# Fitting a nanobody to a DUF3343 protein

A cysteine sits in a loop at this binding site, near a helix and a hydrophobic patch of strand residues. The target is a DUF3343 domain-containing protein from Anaerotruncus colihominis, and the binder is a nanobody. Every structure, gain, loss and neutral effect described here is a computational estimate, not a measurement.

Target sequence: MTGYGVIAFESTHLAMQAERRLREAFPIAMMPTPRSITASCGISVRFSLADLDAVTEAMRSIGPDGGWQVHCL

Starting nanobody: EVQLVESGGGLVQPGGSLTLSCAASGSTISDYIMAWYRQAPGKKRELVAEINIDGRTHYMDSVKGRFTISRDNAKNSVYLQMNSLRAEDTAVYYCAAFEFRRTGGLDTHWGQGTLVTVSS

Co-folded model of the target and the binder:
């Protein structure tokens, strides 16, 4: 049973943007993308599932053209 | 703190090849994600290729099939093999290292860049 969320990205550019913007509003940690997640970019964001809805909404603004996926682990 | 020095840039004709090297010092890069970025005059710096800690790679669409990123952790180095070069590949190429901090932060380290000019 997992207790955290992970955002995976298609590019390091988007991952860096997400880190800067999400850290303004949420407690996050940058982590290597778990091997269980198939993603192009090896940089991921870990966040609390208590923030799932808010983080997801923030990502729609940060990456409006896609290139990110939220995973519950 | 890791320091990155790029080399191998130069003038090459369209269709030619170059190998860029990125030598790291100050820290080992075995736990870092490594990447090549480039910046053409008047344009934003863009990701070209990246190589994950476990060796998985990602490329921008325009270079896929022509460029190959590789790492040699024993030599503390990263490489970019560039084949079938085009005028559009003209740019300053930068090596980047992404260090995951225990505090949950991400430190990004940049080299000073190496110029690649593709001109007939």
């Amino acid at each position: 049973m997992t207790g955290y969320g992970v955002i995976a990205f298609e590019s390091t550019h988007l991952a860096m943007q997400a880190e800067r913007r999400l850290r303004e509003a949420f407690p996050i940690a940058m982590m290597p993308t778990p091997r269980s997640i198939t993603a192009s970019c090896g940089i991921s964001v870990r966040f609390s599932l208590a923030d799932l809805d808010a983080v997801t909404e923030a990502m729609r603004s940060i990456g409006p053209d896609g290139g990110w996926q939220v995973h519950c682990l | 703190e890791v320091q990155l020095v790029e080399s191998g840039g130069g003038l090459v004709q369209p269709g030619g090849s170059l190998t860029l090297s990125c030598a790291a010092s100050g820290s080992t890069i075995s736990d870092y994600i490594m990447a090549w970025y480039r910046q053409a005059p008047g344009k934003k710096r863009e990701l070209v290729a990246e190589i994950n800690i476990d060796g998985r790679t990602h490329y921008m669409d325009s270079v896929k099939g022509r460029f190959t990123i590789s790492r040699d952790n024993a030599k503390n180095s990263v490489y970019l093999q560039m084949n079938s070069l085009r005028a559009e590949d003209t740019a300053v190429y930068y090596c980047a290292a992404f260090e995951f901090r225990r505090t949950g932060g991400l430190d990004t380290h940049w080299g000073q860049g190496t110029l690649v000019t593709v001109s007939s």

Residues are numbered sequentially along each chain, not by an antibody convention. Each round modifies the reference, the best design so far, and only predicted improvements are carried forward.

## CDR1 and CDR3 around the target's I43

Under D31T, the first round's substitution, the interface is predicted to become neither stronger nor weaker. Neither aspartate nor threonine at this CDR1 position keeps a contact with the target, which probably explains why removing the charge matters little.

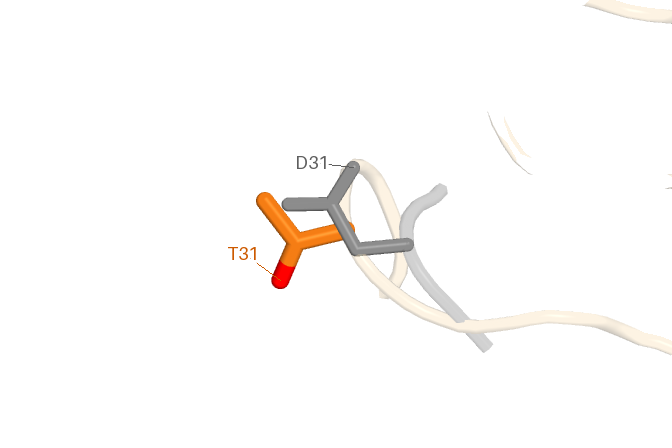
D31T has no target residue near enough to draw; close-ups show old side chains in gray, new ones in orange and target residues in blue. Throughout, dashed lines are the polar contacts of just the one model drawn; only those that persist from model to model count as bonds in the text.

I'd call F98L, in round 2, neutral for predicted binding. This CDR3 phenylalanine rests against the target's T12, M16 and I43, and leucine keeps the latter two. A smaller hydrophobic side chain seems sufficient in this setting.

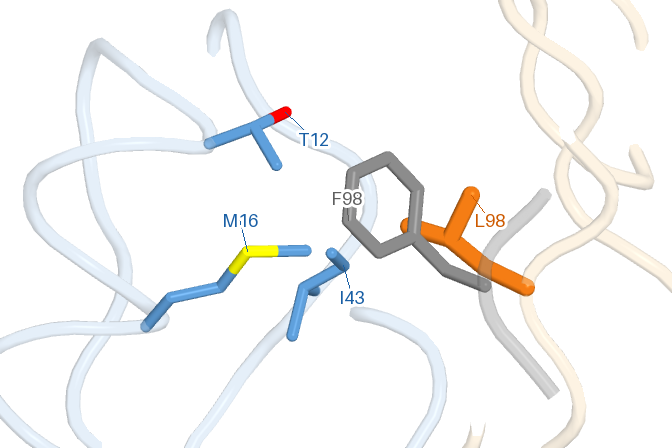
F98L beside target T12, M16 and I43.

When introduced in round 3, I33N improves predicted binding. The CDR1 isoleucine lies against the target's G42 and I43, whereas asparagine hydrogen-bonds to the G42 backbone. Glycine leaves its backbone accessible, so an amide may suit this spot better than a hydrocarbon. N33 joins the reference.

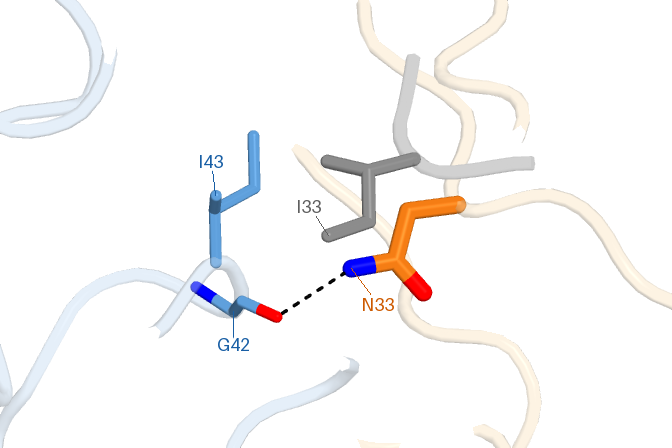
I33N beside target G42 and I43.

## CDR2 at the loops, CDR3 along the strands

The computed outcome of H58Y with F100I, in round 4, is an improvement. In CDR2, histidine touches the target's S40 and hydrogen-bonds to its backbone, while tyrosine lies against E10 and S11 instead. In CDR3, isoleucine covers the same hydrophobic target residues as phenylalanine: M30, M31, P32 and I43. Binder R56 also gains contact with target A39, and binder L106 with target M16. Both substitutions enter the reference, though neither can be credited alone.

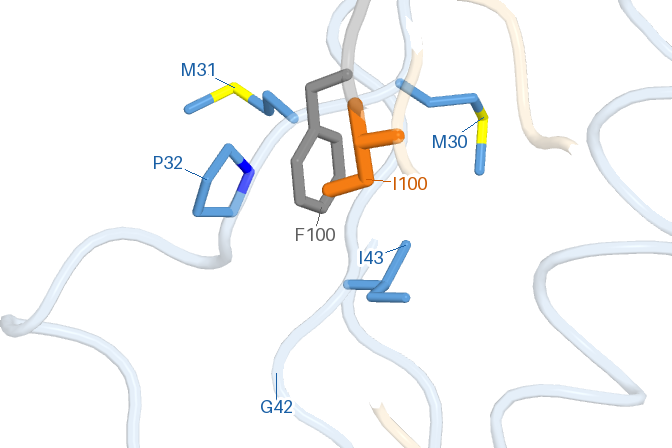
F100I beside target M30, M31, P32, G42 and I43.

Under N52R with G104Y, in round 5, the interface is expected to become much weaker. In CDR2, arginine trades asparagine's hydrogen bond to the target's C41 backbone for one to the S40 backbone, while touching C41. In CDR3, tyrosine keeps glycine's backbone hydrogen bonds with target R23 and M30 and adds contact with A29. However, binder N33 loses target I43, and binder R56 loses target A39. Added bulk may disturb the fit, but either substitution could be responsible.

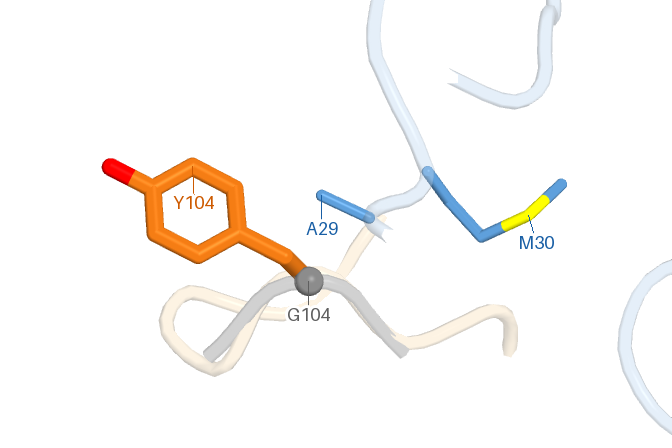
G104Y beside target A29 and M30.

## Around the target's T12 and C41

I'd call F98N, in round 6, a heavy loser for predicted binding. The reference's phenylalanine leans on target T12, and the asparagine variant cannot be placed reliably on the target. Since leucine is tolerated in the starting design, hydrophobic character probably matters more here than an aromatic ring.

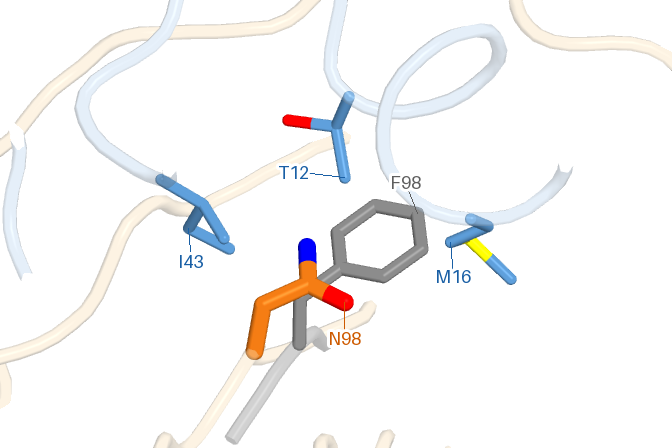
F98N with target T12, M16 and I43.

When introduced in round 7, E50Y severely impairs predicted binding. This CDR2 glutamate nestles against target S11 and T12, hydrogen-bonding to the T12 side chain and the backbones of T12 and H13. A carboxylate suits the start of a helix, where backbone NH groups lack partners. Bulky, neutral tyrosine probably cannot fill that role, and no dependable binding arrangement emerges.

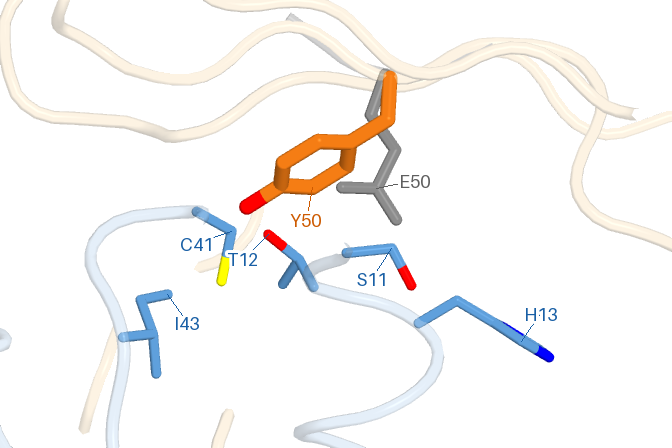
E50Y laid onto the earlier design's pose, with target S11, T12, H13, C41 and I43.

The modelled outcome of N33F, in round 8, is a large loss. In the current reference, N33 hydrogen-bonds to target T12 and the C41 backbone while touching I43. With phenylalanine, the nanobody's placement becomes uncertain. The ring cannot supply those hydrogen bonds and may also crowd the site.

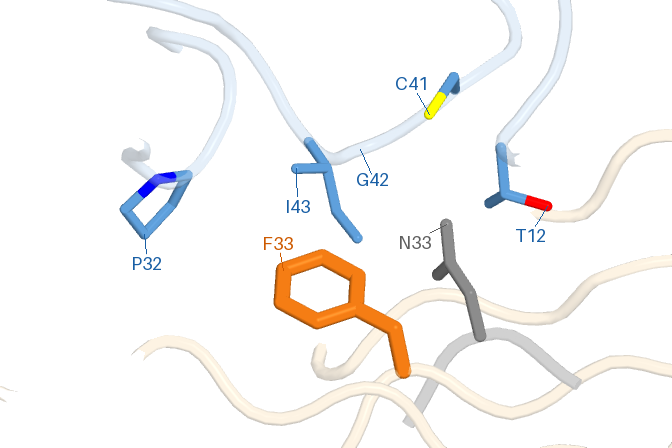
N33F with target T12, P32, C41, G42 and I43.

Under D31T, tried again in round 9, the predicted interface stays about as strong. Position 31 still forms no lasting target contact with either side chain, and the reference keeps its aspartate.

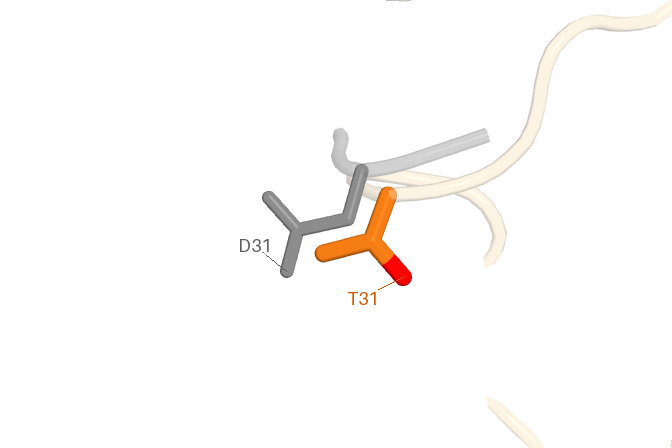
D31T, with no target residue close enough to show.

I'd call N52H, in round 10, a winner for predicted binding. Asparagine's hydrogen bond to the target's C41 backbone gives way to histidine packing against C41, and binder R56 loses target A39. A compact ring may fit the cysteine well, although the contacts alone do not explain the gain. H52 joins the reference.

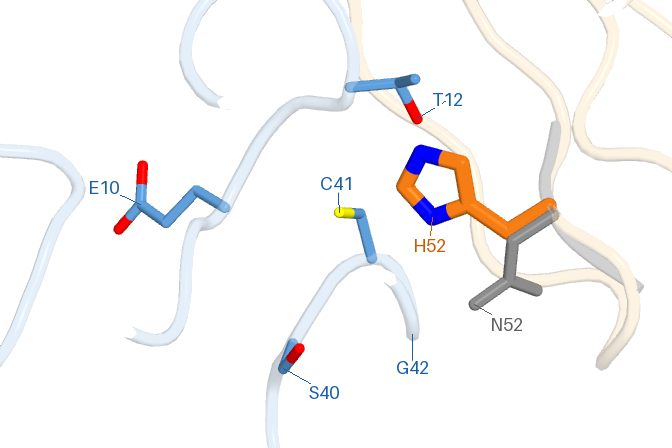
N52H beside target E10, T12, S40, C41 and G42.

## CDR3 beside the helix

When introduced in round 11, G105D has no appreciable effect on predicted binding. Glycine only grazes the target's E19, R23 and M30. Aspartate forms a salt bridge with R23 but also approaches the negatively charged E19, so attraction and repulsion may cancel. Binder L106 adds a backbone hydrogen bond to target E19, and binder R56 regains target A39, without net benefit.

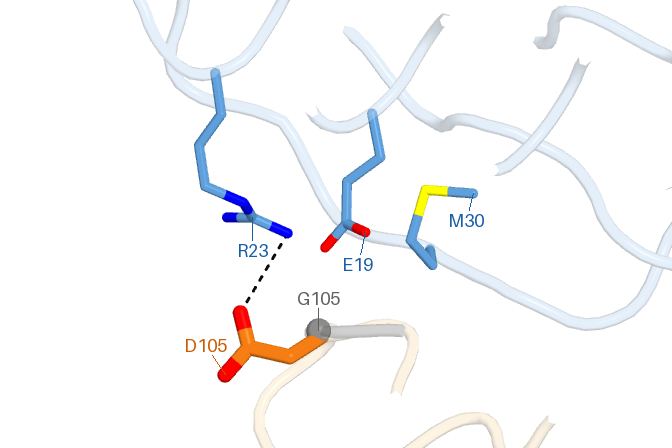
G105D beside target E19, R23 and M30.

The computed outcome of T108I, in round 12, is essentially no change. Threonine brushes the target's M16, and isoleucine settles against it more fully. This hydrophobic contact may be too peripheral to matter.

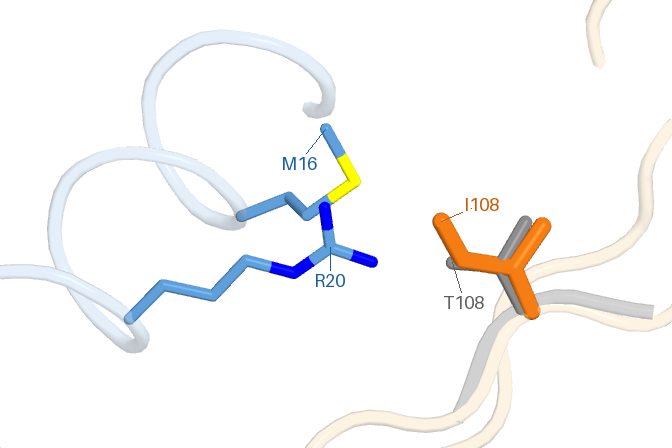
T108I beside target M16 and R20.

## The surfaces flanking the target's I43

Under N33I with I100F, which restore two starting residues in round 13, the interface is predicted to become much weaker. I33 touches target G42 but loses asparagine's hydrogen bonds and I43 contact, while F100 meets the same residues as I100. The nanobody shifts: its E50 bonds to the target's G42 backbone and its D54 forms a salt bridge with target R35, but its framework residues Y37 and L47 leave target H13. Round 3 makes position 33 the likelier cause, though this pair cannot separate the effects.

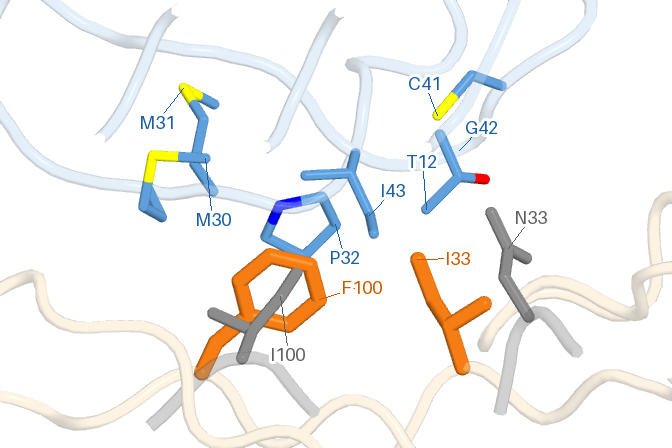
N33I and I100F with target T12, M30, M31, P32, C41, G42 and I43.

I'd call L106N, in round 14, a major loser for modelled binding. This CDR3 leucine spans the target's M16, M30 and I43, and with asparagine no trustworthy complex is obtained. A polar amide is probably a poor partner for those hydrophobic side chains.

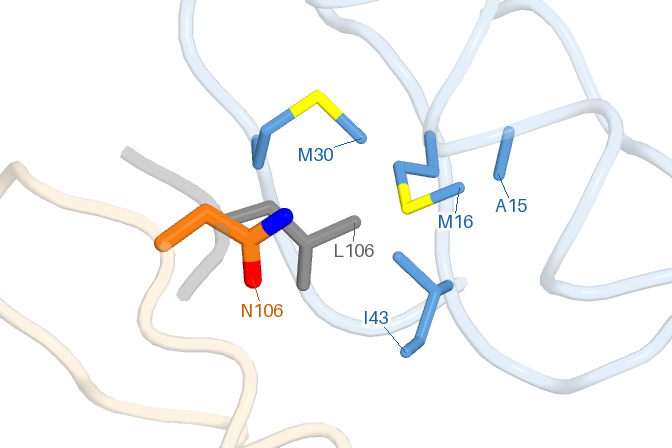
L106N laid onto the earlier design's pose, with target A15, M16, M30 and I43.

When introduced in round 15, N33L greatly impairs predicted binding. Leucine rests on target G42 and I43, without asparagine's hydrogen bonds to T12 and C41. The nanobody shifts, bringing its E50 and H52 to target G42. Its Y37 now bonds to target T12, and both Y37 and L47 lose target H13. Because leucine is fairly close to asparagine in shape, this suggests that polar bonds at position 33 help orient the whole binder.

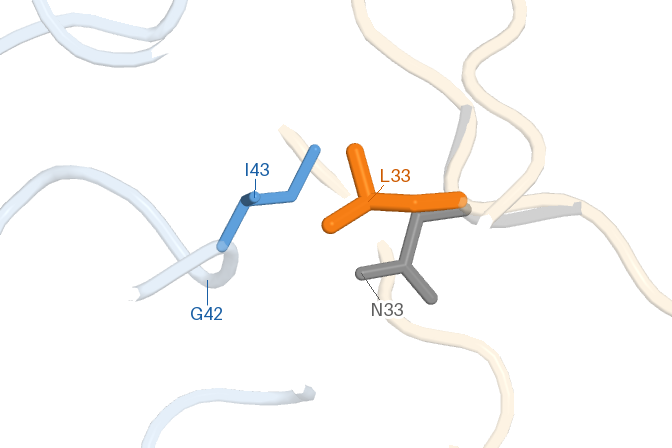
N33L with target G42 and I43, the old binder laid onto the new pose.

The expected outcome of N33L with Y58Q, in round 16, is a large loss. Leucine again trades hydrogen bonds for packing against target G42 and I43, while glutamine touches S40 in place of tyrosine's partners E10 and S11. Binder H52 gains target G42 and binder F98 gains target I43, but the framework again releases target H13. Since N33L alone is predicted to be very damaging, the effect of Y58Q remains unclear.

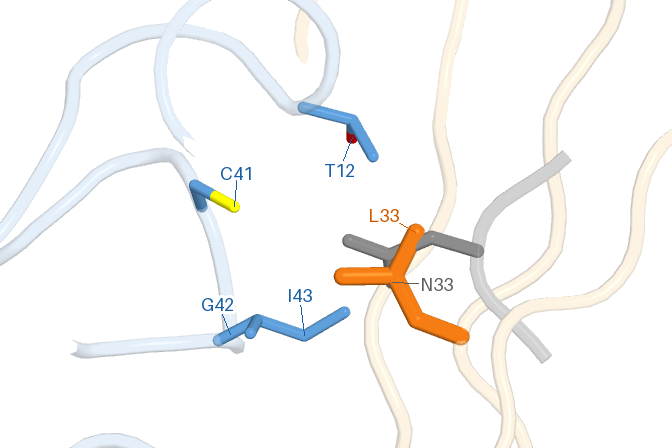
N33L with target T12, C41, G42 and I43.

Under L106W, in round 17, the modelled interface becomes much weaker. Tryptophan keeps target M16 and M30 and reaches E19 with packing and a hydrogen bond, but gives up I43. Binder F98 gains target M16, while the binder's G104 backbone loses its bond to target R23. Taken with L106N, this suggests that the position needs leucine's size as well as its hydrophobicity.

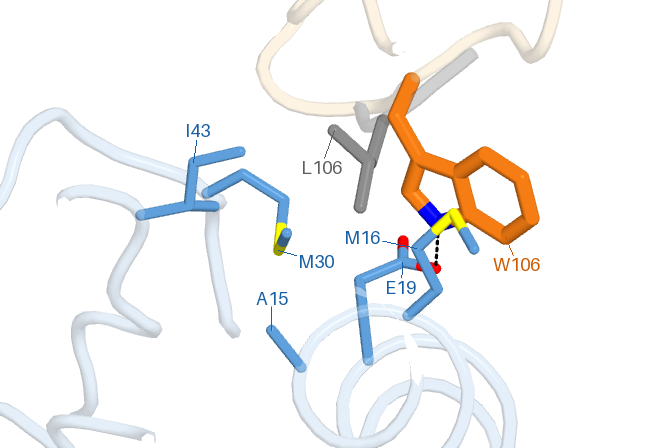
L106W beside target A15, M16, E19, M30 and I43.

I'd call G105A, in round 18, neutral for predicted binding. Like glycine, alanine only skims the target's E19, R23 and M30, although binder R56 regains target A39. There seems to be room for a methyl group but little for it to do.

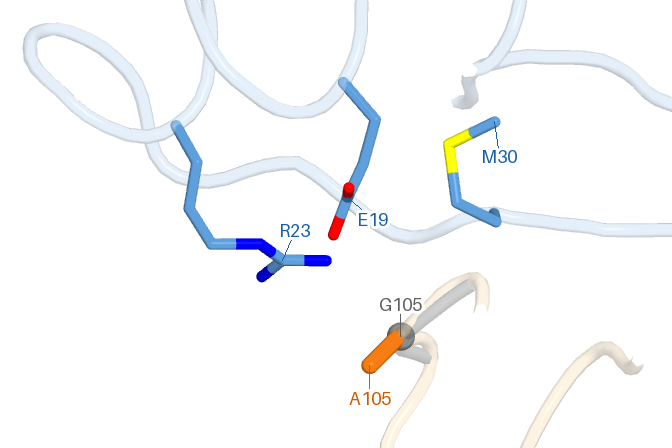
G105A beside target E19, R23 and M30.

## The whole interface

The best design carries I33N, N52H, H58Y and F100I. It is predicted to bind far better than the starting nanobody, and its interface is modelled with confidence.

Final nanobody: EVQLVESGGGLVQPGGSLTLSCAASGSTISDYNMAWYRQAPGKKRELVAEIHIDGRTYYMDSVKGRFTISRDNAKNSVYLQMNSLRAEDTAVYYCAAFEIRRTGGLDTHWGQGTLVTVSS

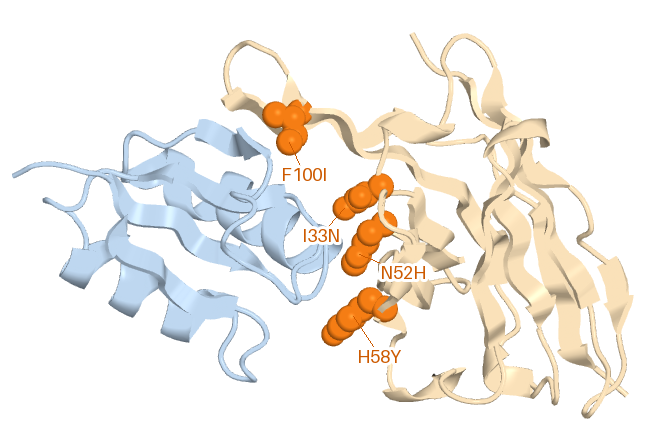
The final complex, with the target pale blue, the binder pale orange and side chains that differ from the start as orange spheres.

Around the start of the target's helix, the predictions favor precise polar partners: asparagine at binder position 33 to link T12 with the C41 backbone, and glutamate at 50 to bond with T12 and H13. Framework Y37 and L47 hold target H13, and position 98 prefers a hydrophobic side chain beside target T12. At the target's loops, histidine at 52 suits C41, and tyrosine at 58 covers E10 and S11, although its benefit is seen only together with I100.

Over the target's strands, the predictions favor medium-sized aliphatic side chains, isoleucine at 100 and leucine at 106, with the binder's G104 backbone bonding to target R23 and M30. The substitutions tried at 31, 105 and 108 offer little. The predictions argue against hydrophobic residues at 33, tyrosine at 50, asparagine at 98 or 106, tryptophan at 106, and the pairing of R52 with Y104.